# Editing a nanobody against an acyl carrier protein

The target is an acyl carrier protein from Cyclobacterium xiamenense, possibly a single domain of it: MGLQRQPMESKFIAIIGYVLELEEQTLELSDRFDAFPEWDSMAQLTLMSELKEKFAFAIEASELRSVETLGELYRRIQAETPKY

The starting binder is a nanobody: QVQLQESGGGLVQAGGSLRLSCAVSGSIFRILVTDWYRQAPGKQRELVASLSSSGSTNYADSVKGRFTITRDNAKNTVYLQMNSLKPEDTAVYYCHAFVIEYSAGRSLEDYWGQGTQVTVSS

The site combines helical target residues (Pro7, Ser10, Lys11, Ala14, Ile15, Tyr18, Glu24, Gln25, Glu50 and Lys54) with loop residues (Gly2 through Gln6, Glu21 and Glu23). Numbering runs sequentially along each chain, without an antibody numbering scheme.

Nothing here was measured: all structures and binding outcomes are computational predictions. Each step edits the baseline, meaning the best design so far. The first baseline is the starting nanobody, which the model cannot place on the target with confidence.

## Step 1: Phe98Leu

Phe98Leu, in the binder's CDR3 loop, makes binding far more likely, by the model. A defined pose emerges, with Leu98 resting against target Lys54. Leucine is still hydrophobic but is smaller and more flexible than phenylalanine, so it may let the loop settle. With no reliable earlier pose to compare, that is only an inference. This design becomes the baseline.

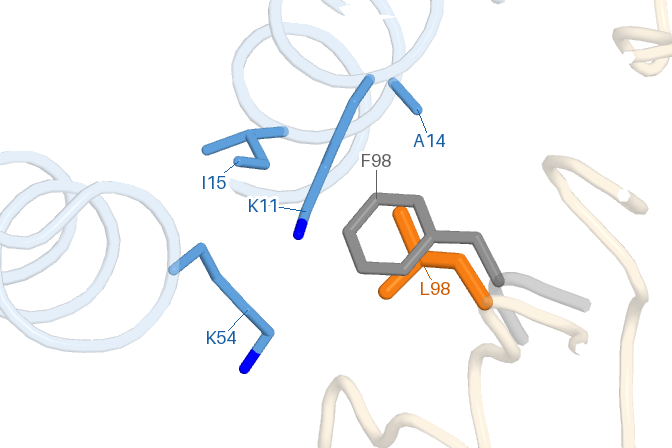
Phe98Leu near target Lys11, Ala14, Ile15 and Lys54, with the old side chain in gray, the new one in orange and target residues in blue. Only one of the repeated predictions is pictured each time, with dashes for its possible hydrogen bonds; only those that persist from model to model count as bonds in the text.

## Step 2: Arg106Lys

With Arg106Lys in CDR3, the model finds the nanobody less likely to bind. Arg106 lies against target Tyr18 and Glu21 and forms a salt bridge with Glu21. Its backbone hydrogen-bonds to Tyr18, while its side chain reaches that residue's backbone.

Lysine keeps the salt bridge and the packing on Tyr18, but the hydrogen bonds and the packing on Glu21 disappear, and the pose shifts. Positive charge alone seems unable to replace arginine's flat, donor-rich guanidinium group. Arg106 stays.

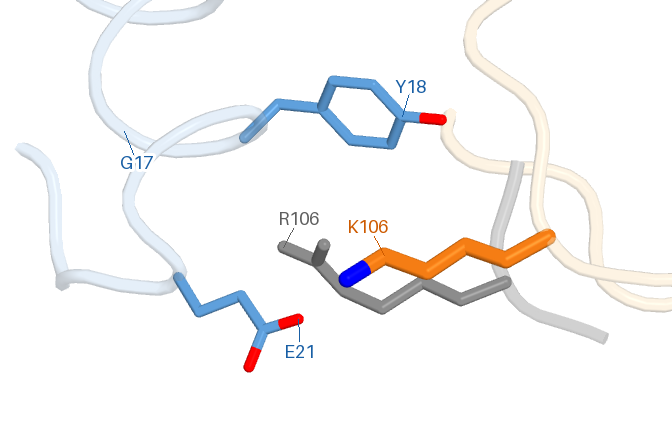
Arg106Lys beside target Gly17, Tyr18 and Glu21.

## Step 3: Asn58Tyr

Asn58Tyr, in CDR2, yields a design the model considers more likely to bind. Asparagine packs against target Pro7, and tyrosine extends that contact to Gln4. Next door, binder Thr57 gains a backbone-to-backbone hydrogen bond with target Arg5. Aromatic rings sit well against proline, and this one may help hold CDR2 alongside the target's N-terminal loop. Tyr58 joins the baseline.

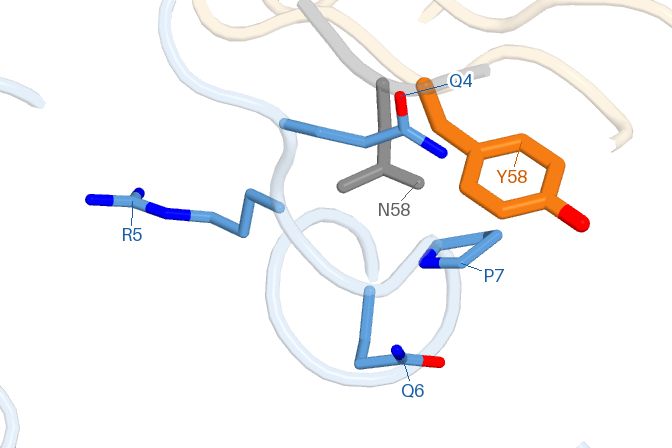
Asn58Tyr alongside target Gln4, Arg5, Gln6 and Pro7.

## Step 4: Ser52Tyr and Leu108Lys

Combining Ser52Tyr in CDR2 with Leu108Lys in CDR3 leaves the binder far less likely to bind, by the model. In the baseline, Ser52 only grazes target Ser10 and Glu24. Leu108 nestles among target Ile15, Tyr18, Glu50 and Lys54, and its backbone hydrogen-bonds to Lys54.

The variant has no reliable pose. Tyrosine could crowd the interface, and lysine could bring an unwelcome charge into a spot suited to leucine, but this step cannot separate the effects. Neither edit is kept.

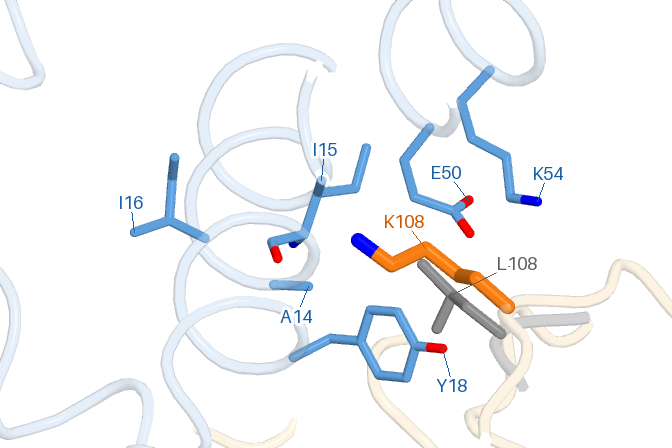
Leu108Lys, with the variant laid onto the earlier design's pose, near target Ile15, Tyr18, Glu50 and Lys54.

## Step 5: Arg106Tyr

The model rates binding far less likely after Arg106Tyr. The new ring only brushes target Tyr18, and arginine's hydrogen bonds and salt bridge to Glu21 are gone. Binder Asp110 also loses its salt bridge with target Lys54. Tyrosine offers a flat surface, but apparently lacks the charge and flexible reach this position needs. The baseline is unchanged.

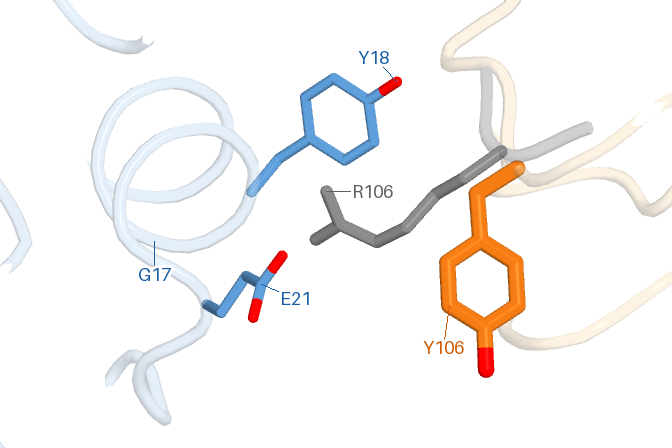
Arg106Tyr next to target Gly17, Tyr18 and Glu21.

## Step 6: Arg30Ser

Arg30Ser, in CDR1, lowers the modelled likelihood of binding. Arginine forms a salt bridge with target Glu23, whereas the short, neutral serine makes no lasting contact. The bridge between binder Asp110 and target Lys54 also goes, so the setback cannot be assigned to the local loss alone. Arg30 is retained.

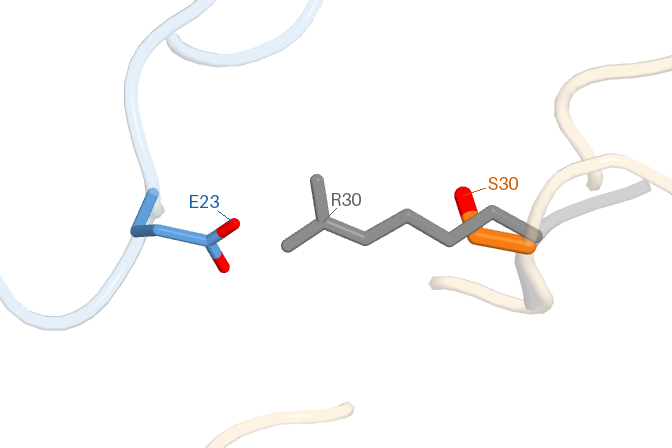
Arg30Ser shown with target Glu23.

## Step 7: Ser54Ala

After Ser54Ala in CDR2, the design is about as likely to bind as the baseline, by the model. Serine packs against target Gln25, while alanine instead makes a hydrogen bond from its backbone to Glu24. The serine hydroxyl looks dispensable, with one modest contact perhaps offsetting the other. The baseline keeps Ser54.

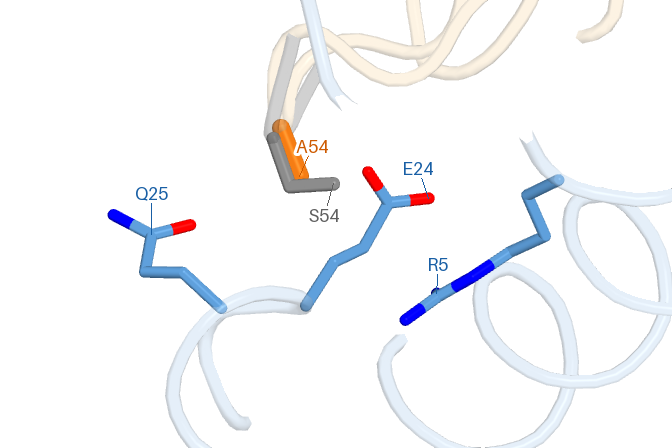
Ser54Ala near target Arg5, Glu24 and Gln25.

## Step 8: Arg106Val

Arg106Val produces a nanobody that the model judges far less likely to bind. Short and nonpolar, valine hardly reaches target Tyr18 and cannot pair with Glu21. Binder Thr57 gains a hydrogen bond to the backbone of target Leu3, which evidently does not compensate.

Lysine, which keeps the charge and some packing, costs less than tyrosine or valine, which keep almost nothing. That pattern suggests arginine's charge, length and hydrogen bonding work together. The edit is dropped.

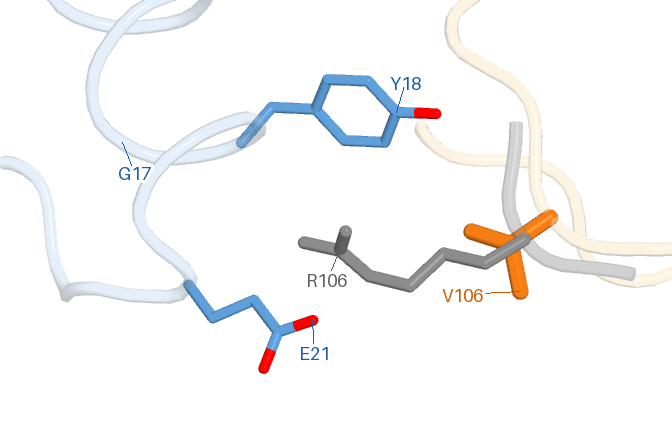
Arg106Val with target Gly17, Tyr18 and Glu21.

## Step 9: Val33Ile and Asp110Glu

Together, Val33Ile in CDR1 and Asp110Glu in CDR3 make the design more likely to bind, according to the model. Val33 only skims target Ser10 and Ala14, but isoleucine packs against these and Lys11. Asp110 forms a salt bridge with target Lys54; glutamate bridges to Lys11 instead, while lying against Lys54.

Each edit adds one carbon without changing the side chain's character, plausibly closing a small gap to the target. Neither is tested alone, so the credit belongs to the pair. Both enter the baseline.

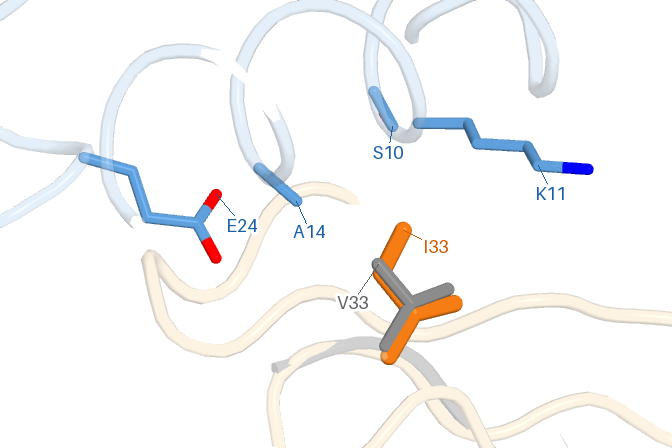
Val33Ile facing target Ser10, Lys11, Ala14 and Glu24.

## Step 10: Ser54Gly and Ser56Asp

Binding becomes less likely, by the model, when CDR2 carries both Ser54Gly and Ser56Asp. Glycine retains only a trace of serine's contact with target Gln25. Aspartate keeps the packing of Ser56 on target Arg5 and adds a salt bridge to it.

Over in CDR3, however, Arg106 stops packing on target Tyr18 and Glu21 and loses its hydrogen bond to the Tyr18 backbone. That loss may outweigh the new charge pair, though this step does not show which edit causes it. Both are discarded.

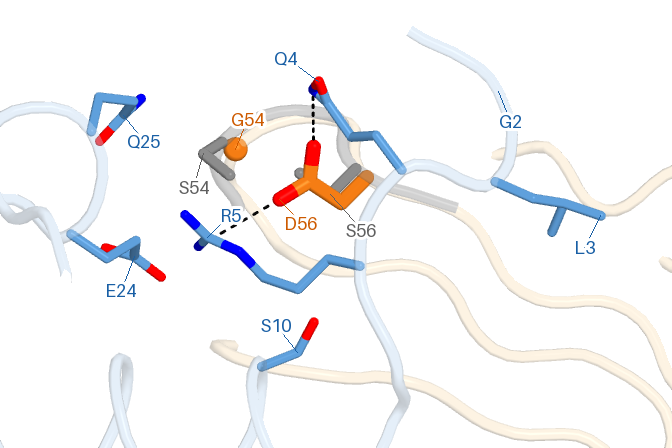
Ser54Gly and Ser56Asp near target Gln4, Arg5, Glu24 and Gln25.

## Step 11: Ser107Thr

Ser107Thr, in CDR3, leaves the modelled likelihood of binding essentially unchanged. Serine and threonine alike make only glancing contact with target Tyr18, so the extra methyl group seems to find little to do. Ser107 remains in the baseline.

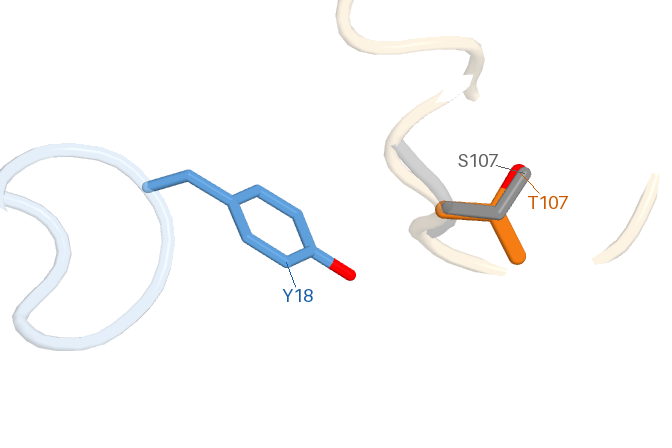
Ser107Thr beside target Tyr18.

## Step 12: Arg30Thr

By the model, Arg30Thr makes the nanobody neither more nor less likely to bind. The salt bridge to target Glu23 vanishes with nothing steady in its place, and binder Ser56 loses its packing on target Arg5.

Serine removes the same bridge in step 6 and fares worse, although on an earlier baseline. The bridge therefore appears not to be essential, and the contacts do not settle why the outcomes differ. Arg30 stays.

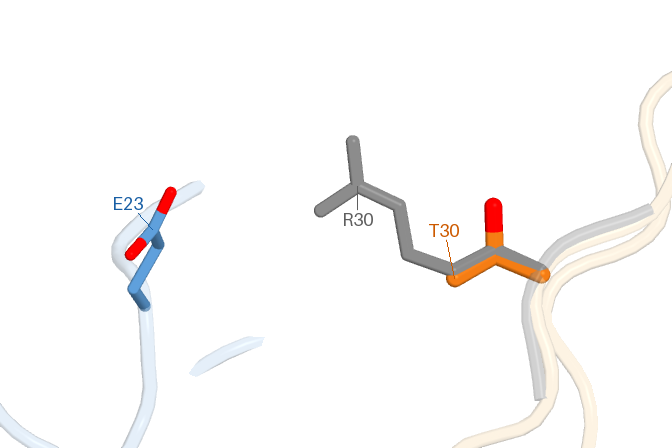
Arg30Thr shown with target Glu23.

## Step 13: Ser56Gly

The model sees about the same chance of binding with Ser56Gly in CDR2. Without a side chain, the position no longer holds any steady contact with target Arg5. Serine's packing there presumably contributes little. The edit is not carried forward.

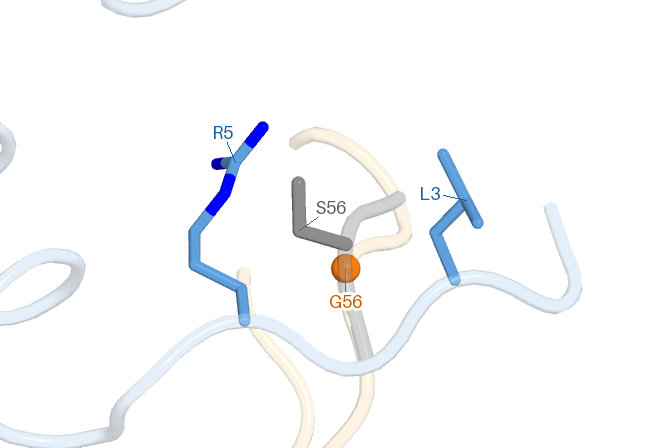
Ser56Gly near target Leu3 and Arg5.

## Step 14: Leu108Phe

Leu108Phe, in CDR3, gives a design far less likely to bind, by the model. Phenylalanine keeps leucine's packing on target Ile15, Tyr18, Glu50 and Lys54 and adds Ala14. Its backbone hydrogen bond switches from Lys54 to Tyr18, and binder Leu98 gains contact with target Lys11.

These contacts do not explain so large a drop. The rigid ring may fit poorly and displace the loop, since touching more residues need not mean a better fit. Leu108 is retained.

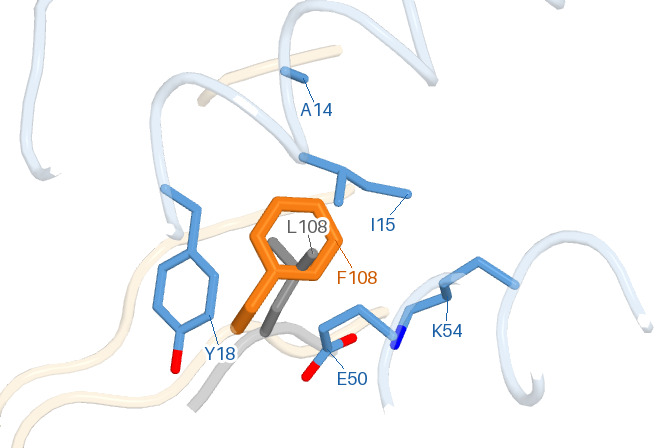
Leu108Phe among target Ala14, Ile15, Tyr18, Glu50 and Lys54.

## Step 15: Ser56Asp and Ser107Thr

Pairing Ser56Asp with Ser107Thr makes binding less likely in the model. Asp56 again packs on target Arg5 and adds a salt bridge, while Thr107, like serine, only grazes Tyr18. As in step 10, binder Arg106 loses its packing on Tyr18 and Glu21 and its hydrogen bond to the Tyr18 backbone.

Ser107Thr alone is neutral on this baseline, which points to Asp56 as the probable cause. Its pull on Arg5 may tilt the binder at the expense of CDR3. Neither edit is adopted.

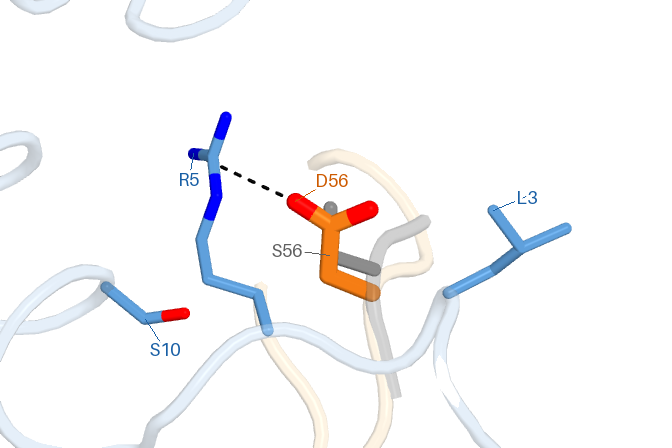
Ser56Asp near target Leu3, Arg5 and Ser10.

## Step 16: Leu32Phe

With Leu32Phe in CDR1, the model considers the nanobody far less likely to bind. Leucine packs on target Ala14, and phenylalanine spreads onto Tyr18 and Glu24 as well. Meanwhile, binder Arg106 loses its packing on Tyr18 and Glu21 and its hydrogen bond to the Tyr18 backbone. The larger ring may intrude where arginine needs room. The baseline keeps Leu32.

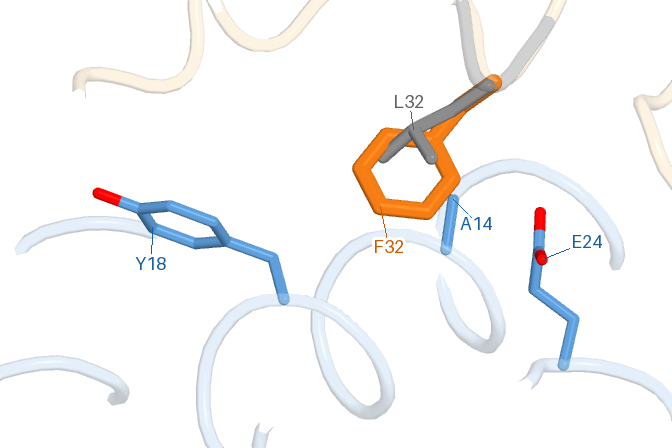
Leu32Phe near target Ala14, Tyr18 and Glu24.

## The final design

The best design overall comes from step 9 and carries Val33Ile, Asn58Tyr, Phe98Leu and Asp110Glu. By the model, it is far more likely to bind than the starting nanobody, and its interface is predicted with confidence.

Its sequence is: QVQLQESGGGLVQAGGSLRLSCAVSGSIFRILITDWYRQAPGKQRELVASLSSSGSTYYADSVKGRFTITRDNAKNTVYLQMNSLKPEDTAVYYCHALVIEYSAGRSLEEYWGQGTQVTVSS

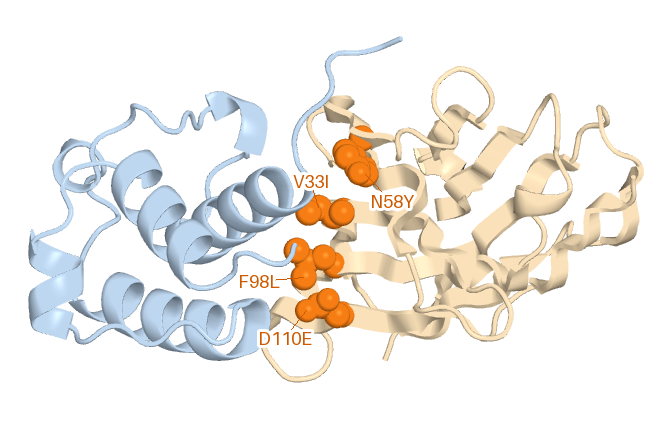
The whole final complex, with the target in pale blue, the binder in pale orange and side chains that differ from the start as orange spheres.

## What this target wants from a binder

The predictions favor a CDR3 seated around target Tyr18. Binder position 106 does best with arginine, which combines packing, hydrogen bonds and a salt bridge to target Glu21. Leucine suits position 108, among target Ile15, Tyr18, Glu50 and Lys54, and binder Ile100 adds packing on Tyr18. Leucine is also preferred over phenylalanine at position 98, although it has no prominent contact in the final model.

Around target Ser10, Lys11 and Ala14, the model favors aliphatic side chains at binder positions 32 and 33, with Ile33 and the Lys11-bridging Glu110 supported as a pair. The target's N-terminal loop suits an aromatic residue at binder position 58, which shares Pro7 with framework Leu47. Binder Thr57 and Tyr59 hold that loop through backbone hydrogen bonds, while binder Ser53 hydrogen-bonds to target Glu24.

Binder positions 54, 56 and 107 tolerate the small neutral substitutions tested singly, and position 30 gives mixed results. The predictions argue against replacing Arg106, against phenylalanine at 32 or 108, against Tyr52 combined with Lys108, and probably against aspartate at 56. Above all, they disfavor new contacts that come at the cost of Arg106's hold on target Tyr18 and Glu21.